# Mutating an antibody Fv against a bacterial beta-hydroxyacyl-ACP dehydratase

Target, bacterial beta-hydroxyacyl-ACP dehydratase: MRFVFVDRVLDLEPGRAIETIKSVSASEDVFADHFPGFPILPGALIVEAFDQAARLLIAESHGFMRGGRLVRLTRAAFRRFVRPGDQLRVRCERRGEGWTVVAGATVDGERVATATLEYALEDGPADGFAGLARELRSVPAALARRVPA

Starting Fv, with each chain numbered sequentially: VH: QVQLVQSGAEVKKPGSSVKVSCKASGGSVRTLIIGWVRQAPGQGLEWVGSVQPMIGKTNYARKFQGRVTITADKSSNIAYMELTSLRFEDTAVYYCARLEMHIPFGDPPRIHYTIDVWGQGTTVTVSS VL: QSALTQPPSASGSPGQSVTISCTGTYNYLGDGHSVSWYQQHAGKVPKLMIFETTERASGVPDRFSGSKSGNTASLTVSGLQAEDEADYYCSSWDETHEENVFGGGTKLTVL

The two are predicted to dock like this:
């Protein structure tokens, strides 16, 4: 079964930003195995949600002809643990001309985590996000573009 | 926004114990990382220890090992620091704090904790 | 003595720059270690100024800057103002013993 940390895309500005939401469930309370070398277990789910949201932004920004490969996580900060029942709202924003992404997560309007992720672009289909790409295409255009064009 | 409100000042005799409370609002103590820092009169800041209630982890500074117990009660949303076998040099202001965990991914990456919310402090005076 | 060594005092006139040093062993300030700086006005609770060696906390003016070279971290306050008069503490995390360590503090006086 594919492990997905994006339930819905709330907003997307190609080349600039994405906002997603994830409902945290009890089945996701074991996080240690998903990011080898990440030293803090409560943060692993959040960082994976950041990575998936950022890679969706990159793929959508390139018409799914190119994808992002995470090459560096330069910093992360965590103010609290998330728990089952939290609605994890993720916003990723591109900084500069490369694909450096500044990500933040909120629960009930309070920021709970931030990170900076750096990506290398890869040519070809964004095959690593096939399930998320199908989910993104199924979201109505009006819902996917809540920010004025 | 998380706020931390501490119990009032205490006057204690040597050899007794003190239990300082720290009530959280605007967040659940269960999901926080709560630390304790003290400051003796005219002196600098000194680490006492911390608790991470969600994962059941407690840490005590070596200086206080064996004399300090740090706990959290999620039902009341209160964290506690208890210091036993009090001495005159334990006279200090005791702060509870919310910690923020930072992972600056250098080579090697190293965890760092900062204090981004402070309680107002609780003065503990140890005197005969 | 503190594991991190700071000068006990520093001073400068309004508009000048002052640098406060924080020196420790490699295990506290060497490669990969982060330093935080806290400001404490008399009778007040401390406030985070700098984290991750160089990053300003939210709301901290850009005249406060942090750096580290070798086993010495520095807090520089440029364009000194009267409200900068306070005690300043450096801090690092001891991963071996899982505790914050603080410098002894530096009292900054604005002349």
């Amino acid at each position: 079964m594919r492990f997905v940390f994006v339930d819905r895309v709330l907003d997307l500005e190609p080349g600039r930003a994405i906002e997603t939401i994830k409902s945290v469930s009890a089945s996701e309370d074991v996080f240690a195995d998903h990011f080898p070398g990440f030293p803090i277990l409560p943060g692993a789910l959040i960082v994976e949600a950041f990575d998936q949201a950022a890679r969706l932004l990159i793929a959508e920004s390139h018409g799914f002809m190119r994808g992002g490969r995470l090459v560096r996580l330069t910093r992360a900060a965590f103010r609290r643990f998330v728990r089952p029942g939290d609605q994890l709202r993720v916003r990723c924003e591109r900084r500069g001309e490369g694909w450096t992404v500044v990500a933040g997560a909120t629960v009930d309007g309070e920021r709970v985590a931030t990170a900076t992720l750096e990506y290398a672009l890869e040519d070809g289909p964004a095959d690593g996000f096939a399930g998320l790409a199908r989910e993104l295409r199924s979201v109505p255009a009006a819902l996917a573009r809540r920010v004025p064009a | 926004q998380v706020q931390l409100v501490q119990s009032g000042a205490e006057v204690k005799k040597p050899g007794s114990s003190v239990k300082v409370s720290c009530k959280a609002s605007g967040g659940s103590v269960r999901t926080l990382i709560i630390g304790w820092v003290r400051q003796a009169p005219g002196q600098g800041l000194e680490w006492v220890g911390s608790v991470q209630p969600m994962i059941g982890k407690t840490n005590y500074a070596r200086k206080f090992q064996g004399r300090v117990t740090i706990t959290a009660d999620k039902s009341s949303n209160i964290a506690y620091m208890e210091l036993t076998s009090l001495r005159f040099e334990d006279t200090a202001v005791y702060y509870c704090a919310r910690l923020e965990m930072h992972i600056p991914f250098g080579d090697p990456p190293r965890i760092h904790y900062t204090i981004d919310v402070w309680g107002q402090g609780t003065t503990v005076t140890v005197s005969s | 003595q503190s594991a991190l060594t700071q000068p006990p005092s520093a001073s400068g006139s309004p508009g000048q720059s002052v640098t406060i040093s924080c020196t420790g062993t490699y295990n506290y300030l060497g490669d990969g270690h982060s330093v935080s700086w806290y400001q404490q006005h008399a009778g007040k609770v401390p406030k985070l100024m700098i984290f991750e060696t160089t990053e300003r906390a939210s709301g901290v003016p850009d005249r406060f800057s942090g750096s580290k070279s070798g086993n010495t971290a520095s807090l520089t306050v440029s364009g000194l103002q009267a409200e900068d008069e306070a005690d300043y503490y450096c801090s690092s995390w001891d991963e071996t013993h899982e505790e914050n360590v603080f410098g002894g503090g530096t009292k900054l006086t604005v002349l």

All structures and outcomes here are computed predictions, and none has been checked by experiment.

## Heavy-chain M54I and H102K

The starting Fv is our template. Its heavy-chain Met54, in CDR-H2, rests against target Phe81 and Arg83, while His102, in CDR-H3, meets target Ala77. What happens with M54I and H102K together?

Result: The candidate is expected to be a much weaker binder. It cannot be placed reliably on the target, so its contacts are unknown. Branched isoleucine may fit poorly, or lysine may be repelled by this arginine-rich surface, but their effects cannot be separated.

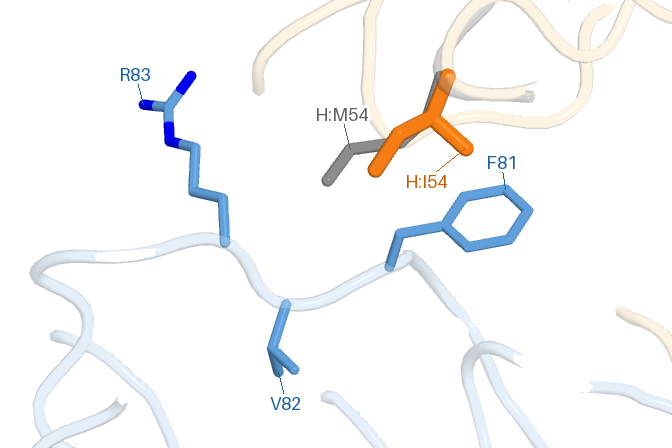
Heavy-chain M54I overlaid on the template's pose, with the old side chain gray, the new one orange, and target Phe81, Val82 and Arg83 blue. Dashes in these pictures mark polar contacts in a single prediction; a bond that most other predictions lack is treated as absent in the text.

## Heavy-chain T31P and I111A

Heavy-chain Thr31, in CDR-H1, touches target Arg80, Phe81 and Arg83 and shares a backbone hydrogen bond with Phe81. Ile111, in CDR-H3, lies against target Pro39. How do T31P and I111A fare?

Result: The pair is predicted to be strongly deleterious, and no dependable binding mode emerges. Proline lacks an amide hydrogen and restricts the backbone, which could disturb the bond to Phe81. Alanine may also be too short to reach Pro39.

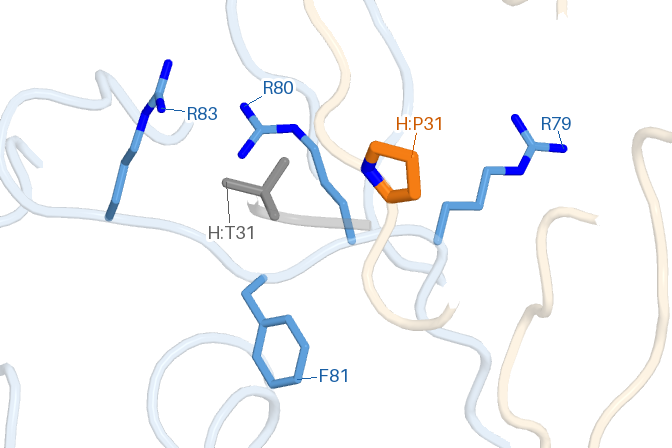
Heavy-chain T31P overlaid on the template's pose, near target Arg79, Arg80, Phe81 and Arg83.

## Heavy-chain M101F

In CDR-H3, heavy-chain Met101 contacts target Ile40, and its backbone hydrogen-bonds to that of target Phe78. What does M101F, an exchange of one hydrophobic residue for another, do?

Result: It is predicted to destabilize the complex severely, leaving the Fv's position uncertain. Hydrophobicity alone seems insufficient: a rigid ring probably cannot fit where slender, flexible methionine does.

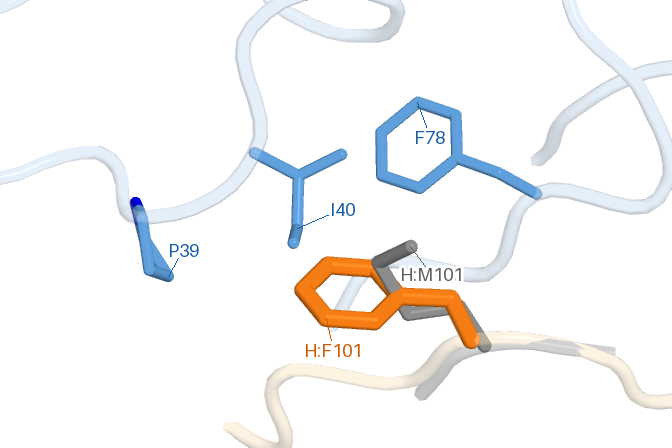
Heavy-chain M101F superimposed on the template, with target Pro39, Ile40 and Phe78.

## Heavy-chain E100N and F105R

Heavy-chain Glu100 touches target Ala77 and forms a salt bridge with Arg79. Further along CDR-H3, Phe105 nestles against target Phe38, Leu73, Thr74 and Arg75, with a backbone hydrogen bond to Thr74. What follows from E100N plus F105R?

Result: Together they are expected to reduce affinity sharply, and the modelled arrangement is too uncertain to read. Asparagine cannot keep the salt bridge, and arginine brings positive charge to a partly nonpolar site beside Arg75. Either could be responsible.

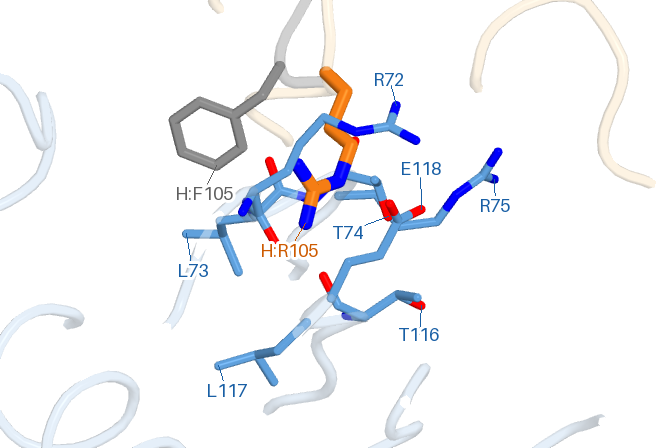
Heavy-chain F105R superimposed on the template, with target residues including Leu73, Thr74 and Arg75.

## Heavy-chain E100Y

Suppose heavy-chain Glu100, the partner of target Ala77 and Arg79, changes alone. How does E100Y compare with the template?

Result: This mutation is expected to hurt greatly, with no trustworthy placement of the Fv. Tyrosine, like asparagine, removes the negative charge facing Arg79, which suggests that the salt bridge matters, although the ring's bulk may contribute.

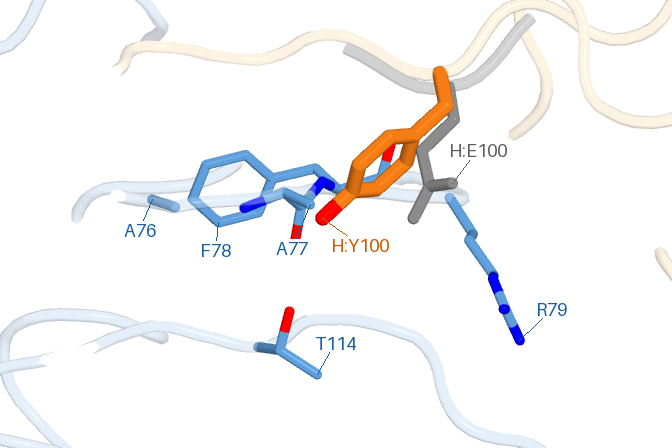
Heavy-chain E100Y overlaid on the template's pose, with target residues including Ala77, Phe78 and Arg79.

## Heavy-chain M101E

Return to heavy-chain Met101, with its side chain on target Ile40 and its backbone paired with Phe78. What if M101E puts a charge there?

Result: A far weaker binder is expected, and its contacts cannot be assigned. Glutamate is unbranched like methionine, but burying a carboxylate against Ile40 probably costs too much lost hydration, even on a positively charged target site.

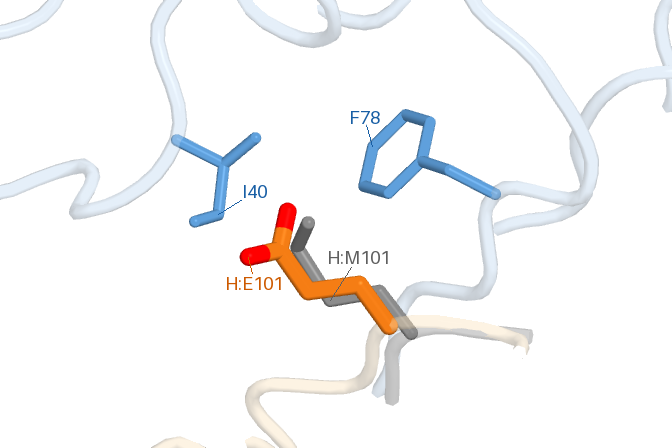
Heavy-chain M101E superimposed on the template, beside target Ile40 and Phe78.

## Heavy-chain M101P and Y113F

This candidate replaces heavy-chain Met101, next to target Ile40 and Phe78, along with CDR-H3 Tyr113, which has no consistent target contact. What should we expect of M101P with Y113F?

Result: The combination is predicted to be highly deleterious and yields no convincing complex. Proline could disrupt the backbone pairing with Phe78. That fits the sensitivity of position 101, though Y113F may share the blame.

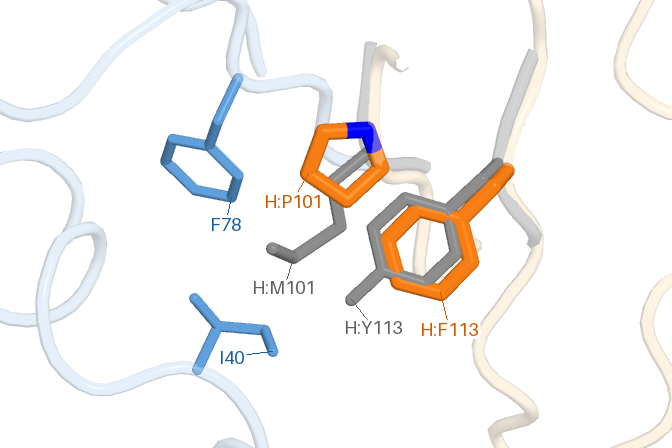
Heavy-chain M101P and Y113F overlaid on the template's pose, with target Ile40 and Phe78.

## Light-chain E55R

Light-chain Glu55, in CDR-L2, lies against target Arg75 and forms a salt bridge with it. What does reversing the charge with E55R do?

Result: The reversal is expected to reduce affinity greatly, and the binding geometry becomes unclear. The likely cause is that attraction to Arg75 turns into repulsion.

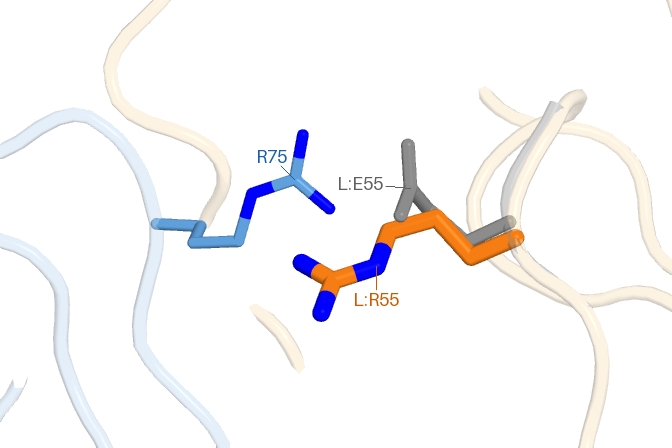
Light-chain E55R superimposed on the template, beside target Arg75.

## Heavy-chain S28A

Heavy-chain Ser28, in CDR-H1, only grazes target Arg83. What comes of removing its hydroxyl with S28A?

Result: The mutation is predicted to stabilize the complex greatly, and this candidate becomes the template. Ala28 still only brushes Arg83, but heavy-chain Arg30 no longer sits near that like charge. In CDR-H3, Met101 gains target Pro42, Ile103 trades target Phe38 for Leu41, and Pro109 picks up Phe38. The benefit may therefore be indirect, through less repulsion and better-seated loops.

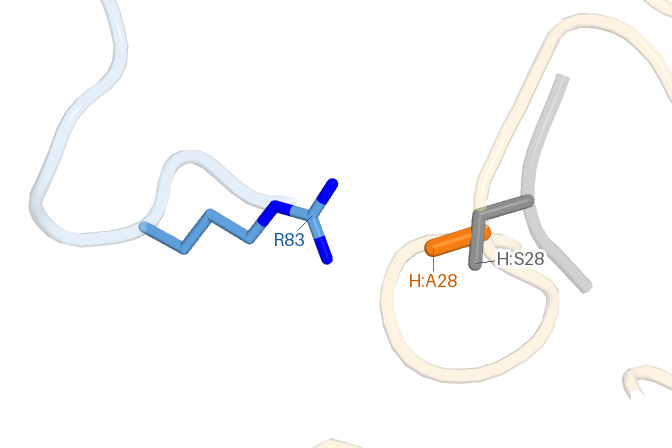
Heavy-chain S28A beside target Arg83.

## Heavy-chain G26W and I111Y

Heavy-chain Gly26, in CDR-H1, makes glancing contact with target Glu110, and heavy-chain Ile111 now rests on target Phe38 and Pro39. How do two aromatic replacements, G26W and I111Y, perform?

Result: They are expected to hurt badly. Neither new ring holds a contact with the target, the Fv shifts, and heavy-chain Met101 loses target Pro42. Either bulky residue may be reshaping its loop.

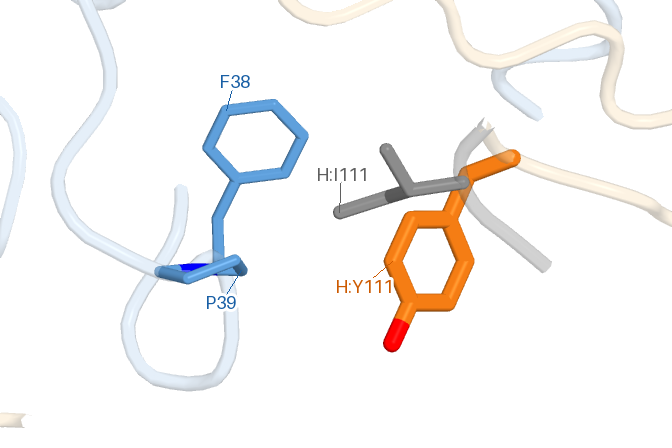
Heavy-chain I111Y with target Phe38 and Pro39.

## Heavy-chain D107S

Heavy-chain Asp107 sits in CDR-H3 without any lasting target contact. What is the effect of D107S?

Result: The candidate is expected to be a weaker binder. Ser107 also stays clear of the target, so contacts do not explain the loss. Aspartate might support the loop's shape or attract the basic site from a distance.

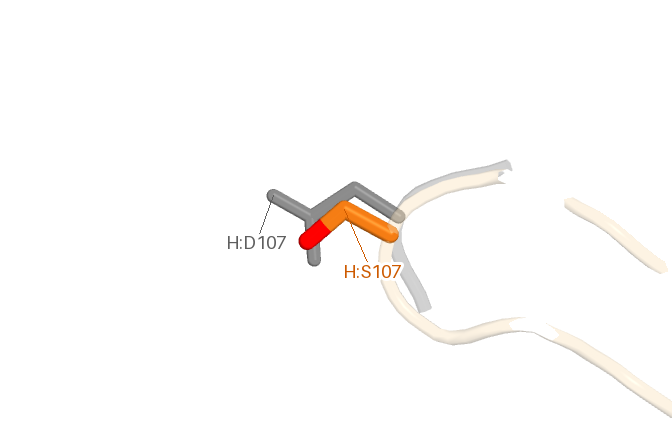
Heavy-chain D107S, with no target residue near enough to draw.

## Heavy-chain P104N

Heavy-chain Pro104, in CDR-H3, lightly brushes target Thr74 and Arg75. Where does P104N take us?

Result: It is expected to enhance affinity and joins S28A in the template. Asn104 itself only skims Thr74, but heavy-chain Phe105 gains target Ala76 and heavy-chain Met54 gains target Arg83. Releasing proline's constraint may let the neighbouring residues settle along the target strand.

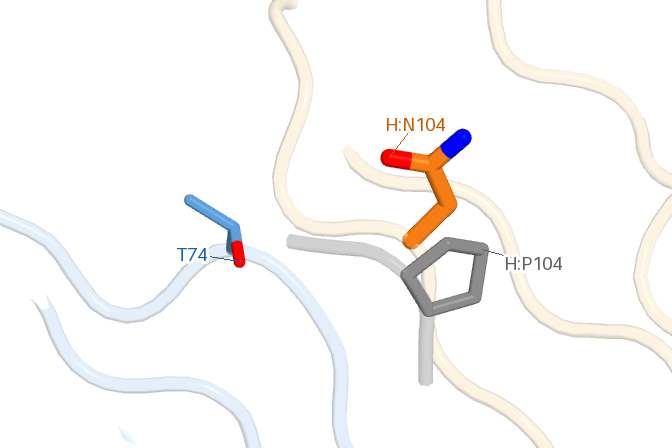
Heavy-chain P104N near target Thr74, with the earlier Fv overlaid on the new pose.

## Heavy-chain F105W

Heavy-chain Phe105 now lies along target Leu73, Thr74, Arg75 and Ala76, with its backbone bonded to Thr74. What happens when F105W enlarges the ring?

Result: The change is predicted to be deleterious. Trp105 keeps those interactions and adds target Phe35 and Phe38. Heavy-chain Thr31 and Ile103 gain target Phe81 and Phe38 respectively, while heavy-chain Met54 loses target Arg83. These contacts do not readily explain the outcome; perhaps the larger ring fits only with strain.

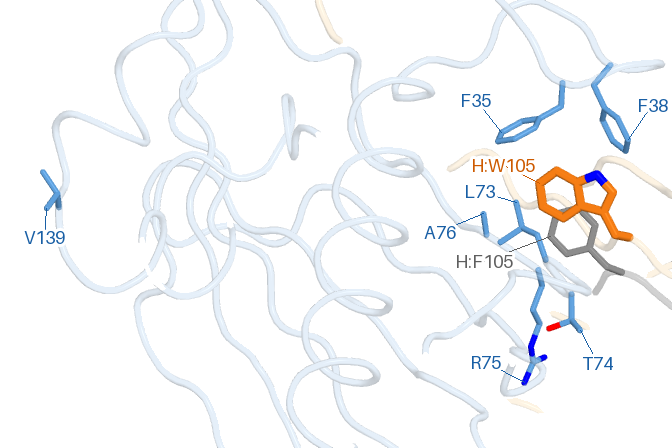
Heavy-chain F105W among target residues including Phe35, Phe38, Leu73 and Thr74.

## Heavy-chain I33M and light-chain Y28L

Neither heavy-chain Ile33, in CDR-H1, nor light-chain Tyr28, in CDR-L1, consistently touches the target. What do I33M and Y28L bring?

Result: The pair is predicted to be beneficial, and both mutations enter the template. Met33 reaches target Pro42 and Phe81, whereas Leu28 remains unengaged. Heavy-chain Gln52 and Ile103 gain target Phe81 and Phe38 respectively, while heavy-chain Met54 and Glu100 lose target Arg83 and Ala77. Methionine's longer reach into a hydrophobic patch is a plausible explanation, but neither mutation is tested alone.

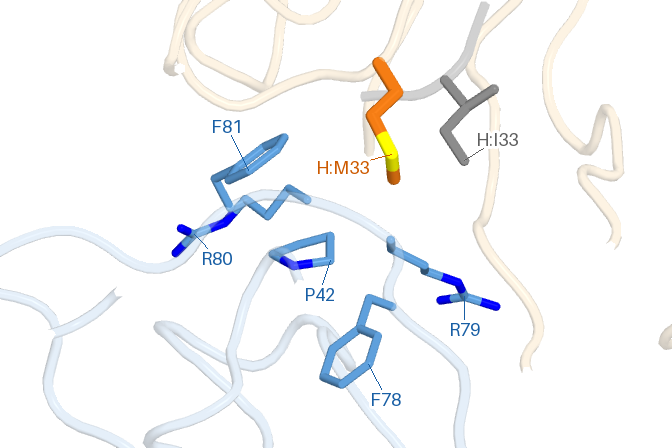
Heavy-chain I33M with target residues including Pro42, Phe78 and Phe81.

## Heavy-chain G56D

Heavy-chain Gly56, in CDR-H2, has no regular partner on the target. How does adding an acid through G56D play out?

Result: It is predicted to be neutral, and the template keeps glycine. Asp56 finds no partner either. Elsewhere, heavy-chain Arg30 approaches target Arg83, and heavy-chain Arg98 loses its salt bridge to target Glu110. Extra negative charge apparently offers little at this position.

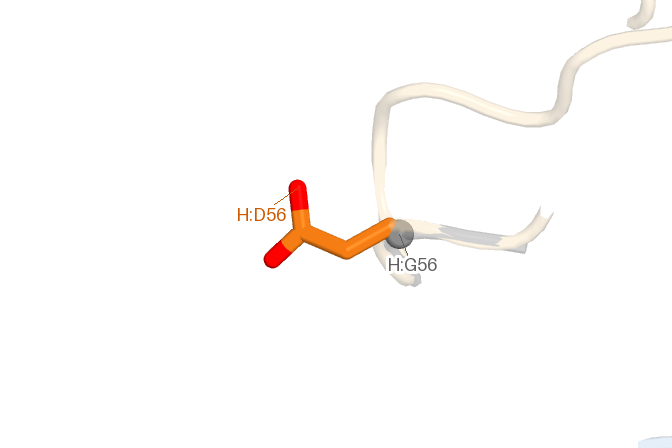
Heavy-chain G56D, with no target residue close enough to show.

## Heavy-chain R98Y

Heavy-chain Arg98, at the base of CDR-H3, forms a salt bridge with target Glu110 but also sits near the like charge of target Arg79. Which way does R98Y tip the balance?

Result: It is predicted to destabilize the complex markedly. Tyr98 holds no target contact, and the Fv moves. Heavy-chain Thr31 loses target Arg80, Arg83 and the backbone bond to Phe81. Heavy-chain Arg30 takes over that bond, touches Arg83 and pairs with target Asp86. The Glu110 bridge may help orient the Fv, but its loss with G56D is tolerated, so tyrosine's shape probably matters too.

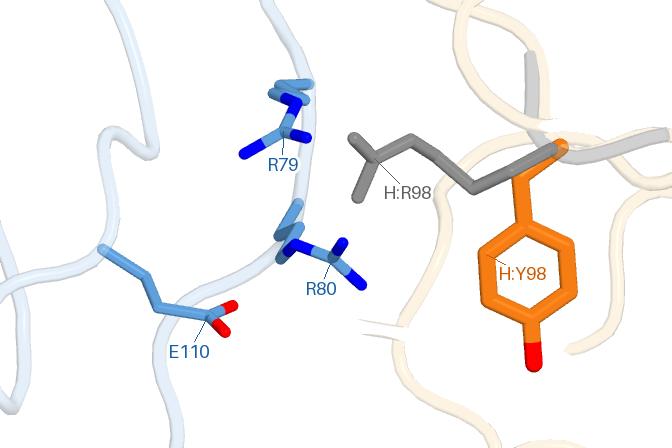
Heavy-chain R98Y with target Arg79, Arg80 and Glu110.

## What does this target want from a binder?

The best design carries heavy-chain S28A, I33M and P104N with light-chain Y28L, and is expected to be a much stronger binder than the starting Fv.

Its sequence: VH: QVQLVQSGAEVKKPGSSVKVSCKASGGAVRTLMIGWVRQAPGQGLEWVGSVQPMIGKTNYARKFQGRVTITADKSSNIAYMELTSLRFEDTAVYYCARLEMHINFGDPPRIHYTIDVWGQGTTVTVSS VL: QSALTQPPSASGSPGQSVTISCTGTYNLLGDGHSVSWYQQHAGKVPKLMIFETTERASGVPDRFSGSKSGNTASLTVSGLQAEDEADYYCSSWDETHEENVFGGGTKLTVL

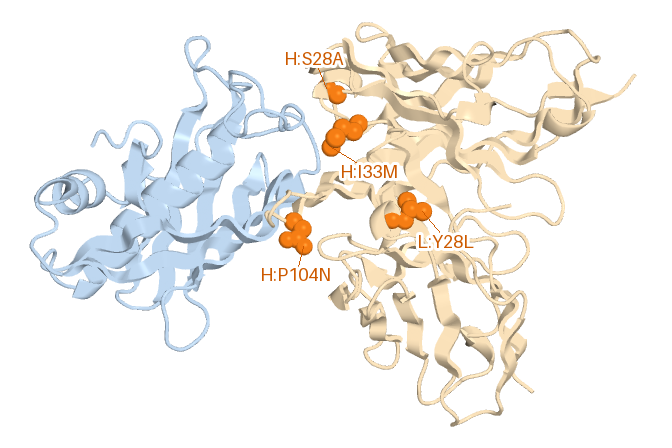
The whole final complex, with the target pale blue, the Fv pale orange and the mutated side chains as orange spheres.

The predictions favor a CDR-H3 that runs along a target strand, with heavy-chain Met101, Ile103 and Phe105 making backbone hydrogen bonds to target Phe78, Ala76 and Thr74. Heavy-chain Thr31 adds a similar bond to target Phe81.

They also favor hydrophobic side chains of suitable shape in the heavy chain: flexible methionine at 101 against target Pro42, isoleucine at 103 and 111 around target Phe38, and phenylalanine over tryptophan at 105. Heavy-chain Met33, Met54 and Ile55 gather around target Phe81.

Charges do best with specific partners. Heavy-chain Glu100 and Asp116 face target Arg79, light-chain Glu52 and Glu55 face target Arg75, and heavy-chain Arg98 faces target Glu110. At the margins of the interface, the predictions prefer heavy-chain Ala28, Asn104 and Asp107.

They argue against removing or reversing the paired acids, and against a ring or an acid at heavy-chain 101. Less certainly, because those mutations come in pairs, they disfavor proline at heavy-chain 31 or 101 and a change of size at 111.